The starting design is a 116-residue nanobody that sits against a helical face and neighbouring loops of PaecuDRAFT_0552, a UPF0102 protein from Paenibacillus. All structures and binding outcomes here come from computer models, and none is measured. Residues are numbered sequentially along each chain, without an antibody numbering scheme.

Target, possibly a single domain of the protein: MIKSNRIETGKIGEAAAERHLVEAGYLIRERNWRCRAGEVDIIAEQDGTMVVIEVRTRRSSSSAAFGLAAESVDFRKCQKVRMVTEIYLQTRKLSGRTVRFDVITVMLGADNTLINLTHIQNAF

Starting nanobody: EVQLVESGGGLVQAGGSLRLSCAASGSTSNIDMMGWYRQAPGKQRVVVASIFSDGETFYSNSVKGRFTISRDNAKNTVYLQMNSLKPEDTAVYYCWLMKDPDDDYWGQGTQVTVSS

Modelled complex:
């Protein structure tokens, strides 16, 4: 696959989301944890709660083309993230922990500067 | 396009058993993963069990040892044998399958009610 700006954009967005979480006092437990059922972007811990974060990144240069659709987190994605999370918890023997599902949206400028970051807790 | 049809739900007393089945039809080539989710009243939909095309299985901790998932690849059908049912197993059970990470499908759900 030709390495596209979307892959690079996603990595930059995930790094920005991680920095936000660390600065807010979260403990990062996993990055891009994957199993056969799929992957989750970030798994963190806050005050004993497991927090699973999906990161959505876009560039301001493309925001007009992606208007309302750019912020949607559809039902199928949410259910997949929940399944992958259950597998993770069993794999790490953390079943029974309180779990929260968050979304972080990241908007980058053309030069990869952070324009905006929104952290939506209990997003799904 | 894939259609999923669940069957086998109903009312059963605690300690009893039910067997769910779900048949996939339509564009059924390359189905890697099939499974079951459930949603209790006022709660989120959560995974119950899943099975891959090679027979590897996953179970949520709440059903391990009581539920058994199986599949018939020739019929594109997944089954859930539910034994030692408890009132907390009461939910709508949804069949689900995945052809690839971006291509999954859901059934309409079948009610399972376990009375005490």
């Amino acid at each position: 696959m030709i390495k596209s700006n979307r892959i690079e954009t996603g990595k930059i967005g995930e790094a920005a989301a991680e920095r936000h979480l660390v600065e807010a006092g979260y403990l990062i437990r996993e990055r891009n944890w994957r199993c056969r059922a799929g992957e989750v972007d970030i798994i963190a811990e806050q005050d004993g709660t497991m927090v699973v974060i999906e990161v959505r990144t876009r560039r301001s240069s493309s925001s007009a083309a992606f208007g309302l659709a750019a912020e949607s987190v559809d039902f199928r994605k949410c259910q997949k993230v929940r399944m992958v999370t259950e597998i993770y918890l069993q794999t790490r023997k953390l079943s029974g922990r309180t779990v929260r599902f968050d979304v972080i949206t990241v908007m980058l400028g053309a030069d990869n500067t952070l324009i905006n970051l929104t952290h939506i807790q209990n997003a799904f | 396009e894939v259609q999923l049809v669940e069957s086998g739900g109903g009312l059963v007393q605690a300690g009893g058993s039910l067997r769910l089945s779900c048949a996939a039809s339509g564009s059924t080539s390359n189905i890697d993963m099939m499974g079951w989710y459930r949603q209790a009243p006022g709660k989120q939909r959560v995974v119950v069990a899943s099975i891959f095309s090679d027979g590897e299985t996953f179970y949520s901790n709440s059903v391990k040892g009581r539920f058994t998932i199986s599949r018939d690849n020739a019929k594109n059908t997944v089954y859930l044998q539910m034994n030692s049912l408890k009132p907390e197993d009461t939910a709508v059970y949804y069949c689900w399958l995945m052809k690839d990470p971006d291509d999954d499908y859901w059934g309409q759900g079948t009610q399972v009610t376990v009375s005490s």

The binder's Met33, Tyr37, Val47 and Trp96 gather around target Met83, while its Phe58 lies across target Glu86, Ile87 and Gln90. On a nearby loop, target Arg36 rests against binder Phe52 and forms salt bridges with binder Asp32, Asp54 and Glu56. CDR3 reaches target Arg76 and Lys80, and framework residues add contacts along the helical face.

## Design 1: positions 53 and 102

With Ser53Gly in CDR2 and Asp102Tyr in CDR3, the binder is predicted to bind more weakly than the starting design. Ser53 only grazes target Arg36, and Asp102 has no consistent partner. The variant cannot be placed reliably, and those sparse contacts do not explain the loss.

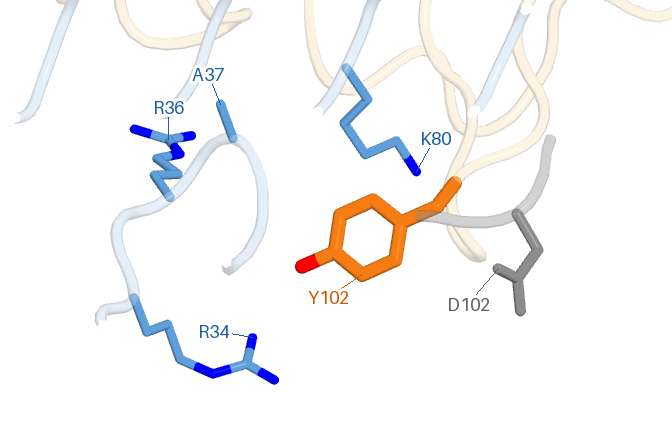
Asp102Tyr overlaid on the earlier pose, with the old side chain gray, the new one orange, and target Arg34, Arg36, Ala37 and Lys80 blue. Each close-up shows one of several predicted models, with close polar atoms joined by dashes; only those that persist from model to model count as bonds in the text.

## Design 2: positions 53 and 101

Ser53Trp and Pro101Gln leave predicted binding essentially unchanged. Neither new residue keeps a steady hold on the target, and the backbone hydrogen bond from position 101 to target Lys80 disappears. Binder Asp102 and Asp104 gain salt bridges to Lys80, perhaps offsetting those that Asp32 loses with target Arg36 and Asp104 with target Arg76. The starting design remains the current lead.

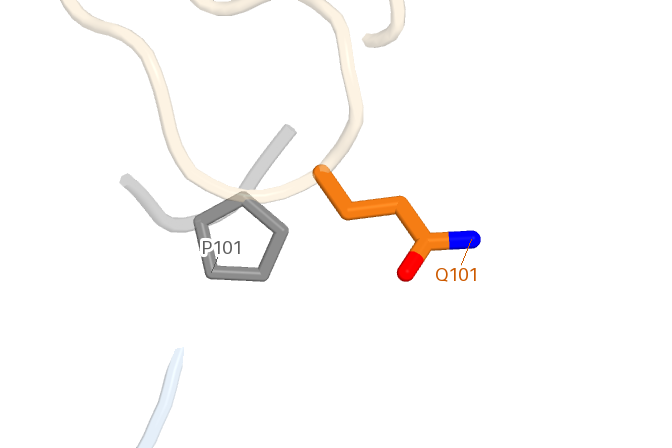
Pro101Gln, with the old binder overlaid on the new pose and no target residue near enough to draw.

## Design 3: positions 59 and 101

Tyr59His with Pro101Trp underperforms the current lead in silico. Both original residues make backbone hydrogen bonds, Tyr59 to target Gln90 and Pro101 to target Lys80. New side chains could disturb these by reshaping the loops, but the variant's pose is too uncertain to tell.

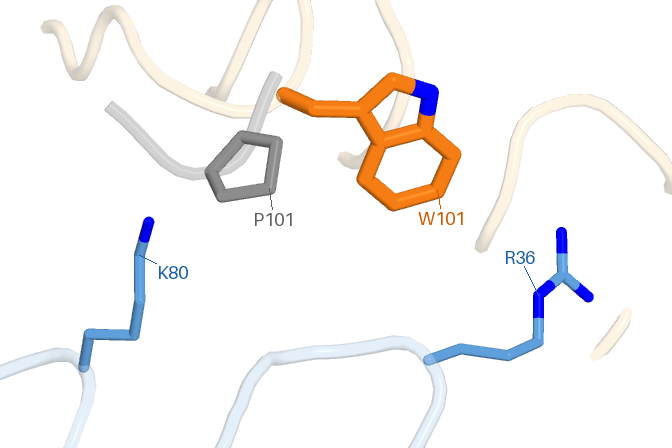
Pro101Trp with target Arg36 and Lys80.

## Design 4: positions 52 and 58

Phe52Tyr and Phe58Tyr make the modelled interaction weaker. Each adds a hydroxyl to a CDR2 ring that touches the target, at Arg36 and around Ile87 respectively. A hydroxyl needs room and, if buried, a hydrogen-bond partner. Without a dependable pose, either site could be responsible.

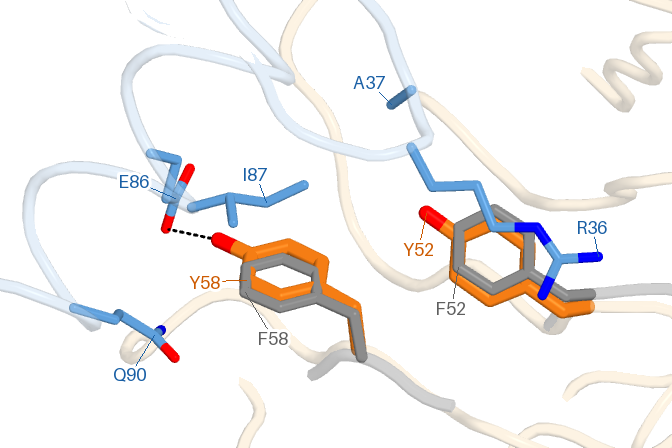
Phe52Tyr and Phe58Tyr with target Arg36, Ala37, Glu86, Ile87 and Gln90.

## Design 5: positions 104 and 105

The CDR3 pair Asp104Arg and Tyr105Phe is predicted to bind more weakly. In the lead, Asp104 forms a salt bridge and a backbone hydrogen bond with target Arg76, which Tyr105 just brushes. Reversing the charge plausibly introduces repulsion, though the new arrangement is unresolved.

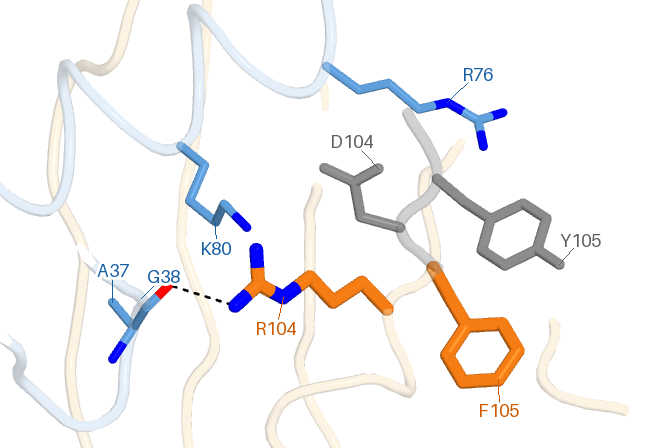
Asp104Arg and Tyr105Phe with target Ala37, Gly38, Arg76 and Lys80.

## Design 6: positions 53 and 104

Ser53Asn with Asp104Glu performs about as well as the current lead in silico and is not adopted. Asparagine keeps position 53 polar beside target Arg36, and glutamate preserves the negative charge that pairs with target Arg76. That may explain the tie, although the variant's placement is doubtful.

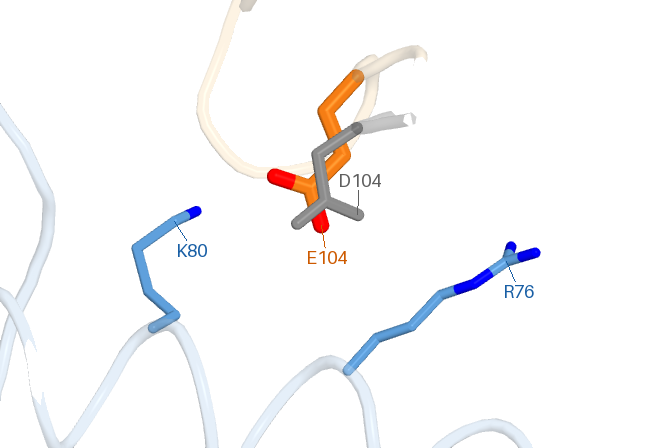
Asp104Glu with target Arg76 and Lys80.

## Design 7: positions 52 and 59

The modelled interaction weakens with Phe52Ile and Tyr59Lys. Isoleucine lacks the flat ring that lies against target Arg36, and lysine adds positive charge where the binder's backbone meets target Gln90. No trustworthy pose emerges to separate these effects.

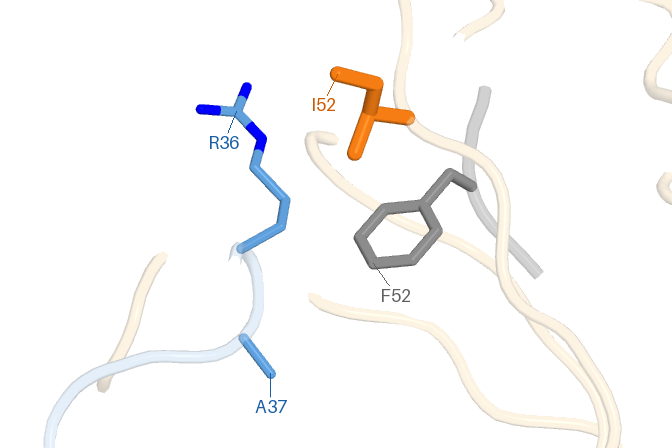
Phe52Ile with target Arg36 and Ala37.

## Design 8: positions 50 and 58

Ser50Trp and Phe58Asn together underperform in silico. Ser50 has no regular target contact, while Phe58 covers target Glu86, Ile87 and Gln90. Tryptophan may crowd the interface and asparagine offers Ile87 little nonpolar surface, but the uncertain pose confirms neither idea.

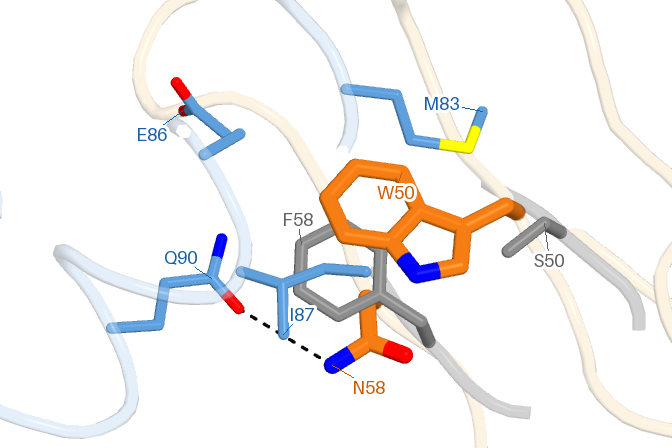
Ser50Trp and Phe58Asn with target Met83, Glu86, Ile87 and Gln90.

## Design 9: positions 52 and 102

Combining Phe52Tyr with Asp102Tyr gives weaker predicted binding, again without a reliable pose. The first alters the ring against target Arg36, and the second removes a charge with no steady partner. Both have appeared in earlier losing pairs, so neither can be singled out.

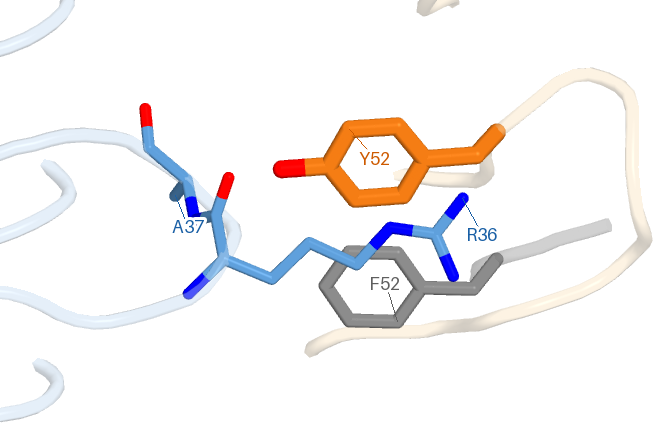
Phe52Tyr with target Arg36 and Ala37.

## Design 10: positions 32 and 52

Asp32Tyr in CDR1, paired with Phe52Gln, weakens the modelled interaction. The variant's position is unclear, but it gives up both an acid that bridges to target Arg36 and the ring beside that arginine, a plausible double cost.

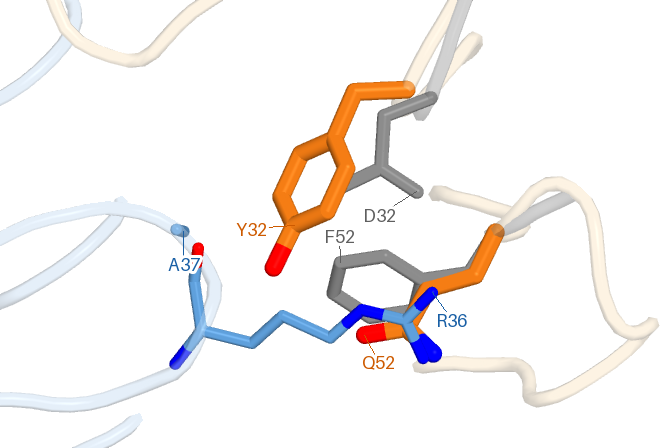
Asp32Tyr and Phe52Gln overlaid on the earlier pose, with target Arg36 and Ala37.

## Design 11: positions 53 and 104

A binder carrying Ser53Leu and Asp104Leu is predicted to bind more weakly. Both replacements put nonpolar side chains at sites near target arginines, and leucine cannot reproduce the Asp104 salt bridge to target Arg76. This reading is tentative, since the model finds no convincing placement.

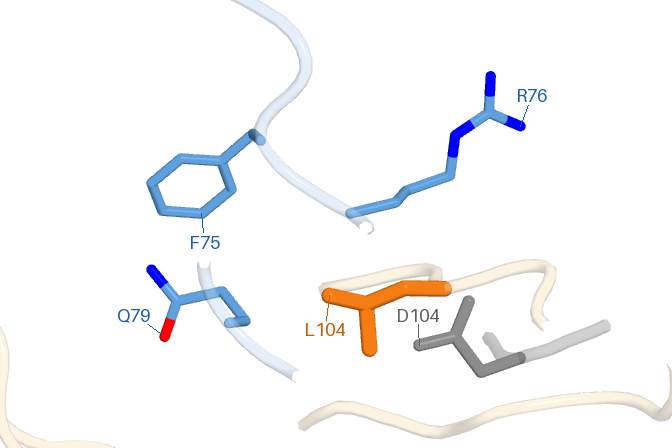
Asp104Leu with target Phe75, Arg76 and Gln79.

## Design 12: positions 58 and 99

With Phe58Tyr and Lys99Leu, the modelled interaction gets much stronger, and this becomes the current lead. Tyr58 stays against target Ile87 and Gln90 but leaves Glu86. Position 99, in CDR3, has no steady target contact before or after.

Elsewhere, binder Tyr37, Val47 and Ser50 gain contacts with target Gln79, Arg82 and Met83 respectively. Binder Glu56 loses its salt bridge to Arg36, and binder Asn61 lets go of Gln90. The nanobody appears to settle differently on the helical face, perhaps helped by shedding a positive charge near a basic surface. Neither replacement is isolated, but Tyr58 can evidently be accommodated, which shifts suspicion in design 4 toward Phe52Tyr.

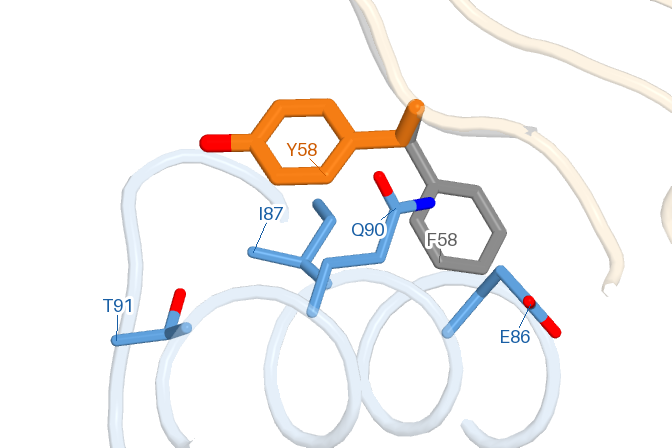
Phe58Tyr, with the old binder overlaid on the new pose, beside target Glu86, Ile87, Gln90 and Thr91.

## Design 13: positions 52 and 98

Phe52Asp with Met98Val underperforms the new lead by a wide margin in silico. In that lead, Phe52 touches both Arg36 and Ile87 of the target, and Met98 meets target Ala37. Aspartate could complement the arginine but suits isoleucine poorly, and valine shortens the reach toward Ala37. The resulting pose is unresolved.

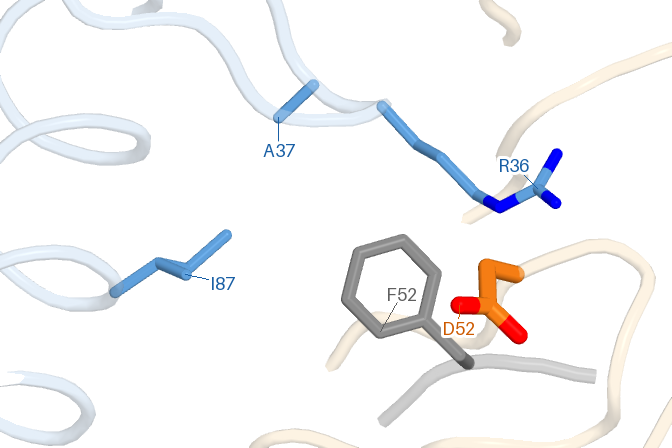
Phe52Asp with target Arg36, Ala37 and Ile87.

## Design 14: positions 33 and 52

Met33Tyr and Phe52Asp yield a binder predicted to bind far more weakly, with no credible pose. The lead's flexible Met33 fits among target Ala37, Met83 and Ile87, where a rigid tyrosine may not. The recurrence of Phe52Asp also suggests that charge is a poor substitute for that ring.

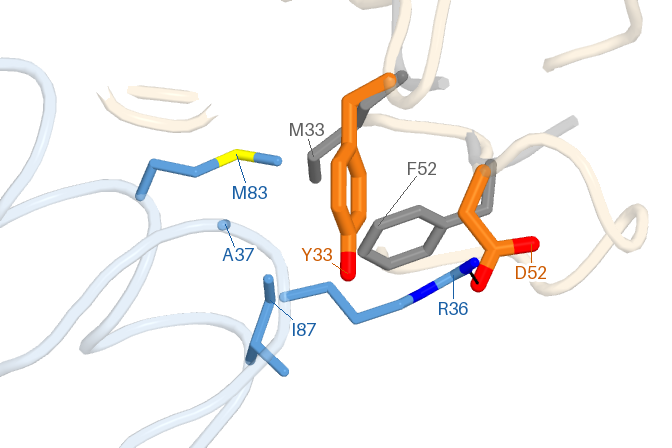
Met33Tyr and Phe52Asp with target Arg36, Ala37, Met83 and Ile87.

## Design 15: positions 52 and 59

Phe52Leu and Tyr59Phe weaken the modelled interaction sharply and leave the placement uncertain. Phenylalanine could in principle retain the backbone hydrogen bond from position 59 to target Gln90. Suspicion therefore leans toward Leu52, which is hydrophobic but offers target Arg36 no aromatic face.

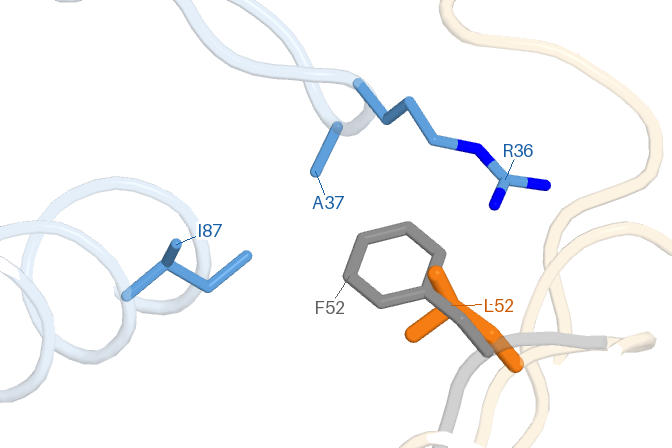
Phe52Leu with target Arg36, Ala37 and Ile87.

## Design 16: positions 53 and 104

Ser53Asn with Asp104Tyr underperforms the current lead in silico. Asn53 turns a glancing contact with target Arg36 into a hydrogen bond, while Tyr104 trades the salt bridge to target Arg76 for contact with target Lys80. Binder Gln44 gains a hydrogen bond to target Arg82, and Asp102 a salt bridge to Lys80. Losing the acid at 104 may outweigh these gains, consistent with the tie when Asn53 accompanies Glu104 in design 6.

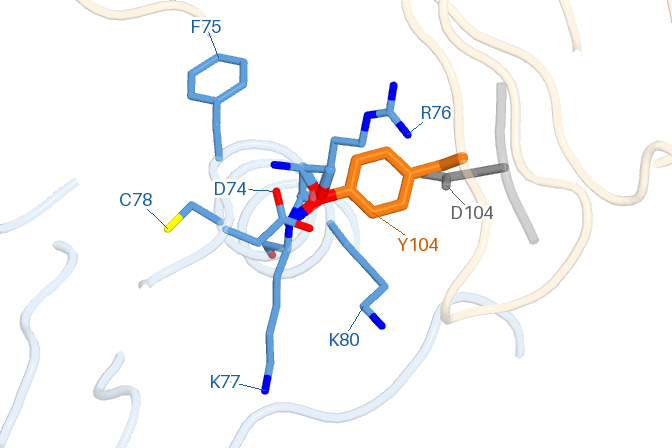
Asp104Tyr with target Asp74, Phe75, Arg76, Lys77, Cys78 and Lys80.

## Design 17: positions 54 and 58

Predicted binding holds about level with Asp54Glu and Tyr58Leu, so the lead stays. Glu54 maintains the salt bridge to target Arg36, Leu58 covers target Glu86, Ile87 and Gln90, and binder Asp102 picks up a salt bridge to target Lys80. Position 58 apparently needs nonpolar bulk more than a ring.

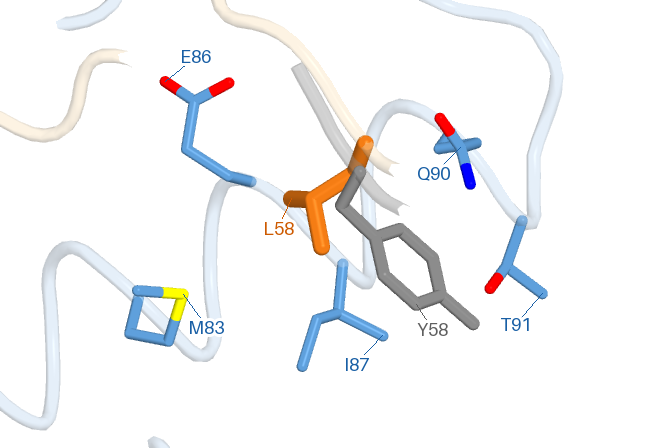
Tyr58Leu with target Met83, Glu86, Ile87, Gln90 and Thr91.

## Design 18: positions 33 and 53

The binder with Met33Leu and Ser53Asp is predicted to bind more tightly and becomes the current lead. Leu33 keeps target Met83 but gives up Ala37 and Ile87. Asp53 forms a salt bridge with target Arg36, which serine hardly reaches. That charge pairing is the likelier source of the gain, though the replacements are not tested separately.

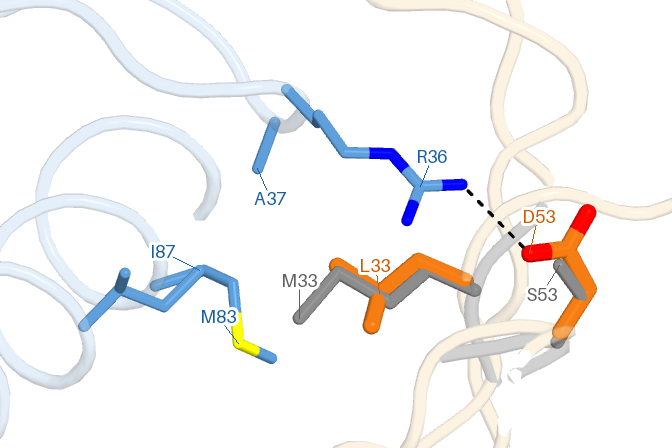
Met33Leu and Ser53Asp with target Arg36, Ala37, Met83 and Ile87.

## Design 19: positions 52 and 58

Phe52Leu with Tyr58Asn makes the modelled interaction much weaker. Both original rings touch target Ile87, with Phe52 also meeting Arg36 and Tyr58 meeting Gln90. Removing them probably strips cover from this patch, but the variant cannot be positioned with confidence.

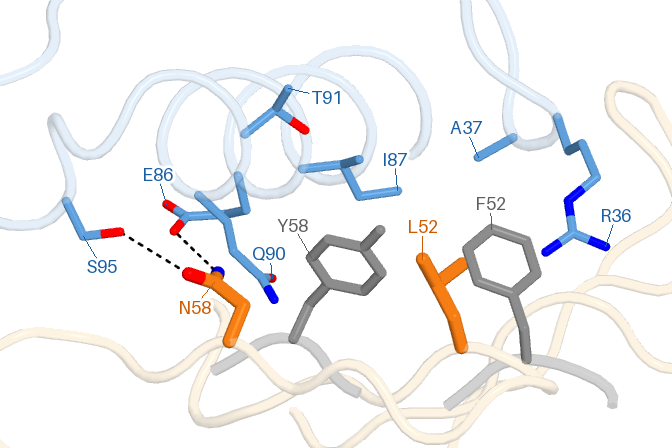
Phe52Leu and Tyr58Asn with target Arg36, Ala37, Glu86, Ile87, Gln90, Thr91 and Ser95.

## The overall lead and what the target favors

Design 18 is the best overall, carrying Met33Leu, Ser53Asp, Phe58Tyr and Lys99Leu. It has a confidently modelled interface and is predicted to bind far more tightly than the starting design.

Final nanobody: EVQLVESGGGLVQAGGSLRLSCAASGSTSNIDLMGWYRQAPGKQRVVVASIFDDGETYYSNSVKGRFTISRDNAKNTVYLQMNSLKPEDTAVYYCWLMLDPDDDYWGQGTQVTVSS

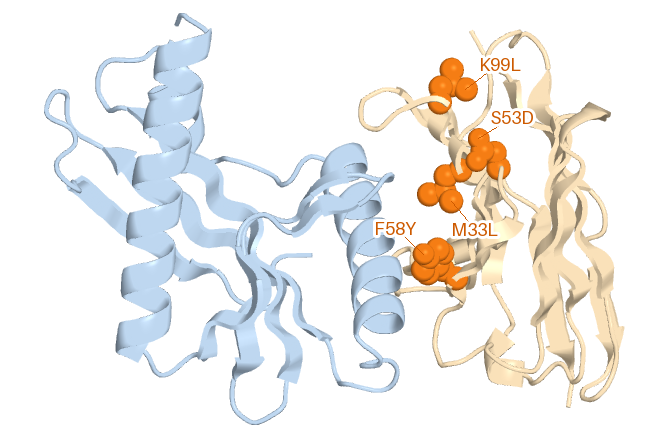
The final complex, with the target pale blue, the binder pale orange and the replaced side chains as orange spheres.

The predictions favor hydrophobic cover for the target's helical face. Binder Leu33, Tyr37, Val47, Ser50 and Trp96 surround target Met83, while Trp106 meets target Phe75 and Gln79. Against target Ile87 and Gln90, position 58 favors a sizeable, largely nonpolar side chain such as tyrosine or leucine. Backbone hydrogen bonds from binder Tyr59 to target Gln90 and from binder Pro101 to target Lys80 persist in the final model.

For target Arg36, the predictions favor acids at binder positions 32, 53 and 54, alongside phenylalanine at 52. They also favor an acid at 104 near target Arg76, although only a backbone hydrogen bond remains there in the final model. Leu99 is worth retaining as part of the largest predicted gain, even though its role is unexplained.

The changes to avoid are replacing Phe52, putting asparagine at 58, and making 104 neutral or positive. Every design with one of these underperforms in silico, but each also carries a second replacement, so these cautions rest on recurring patterns.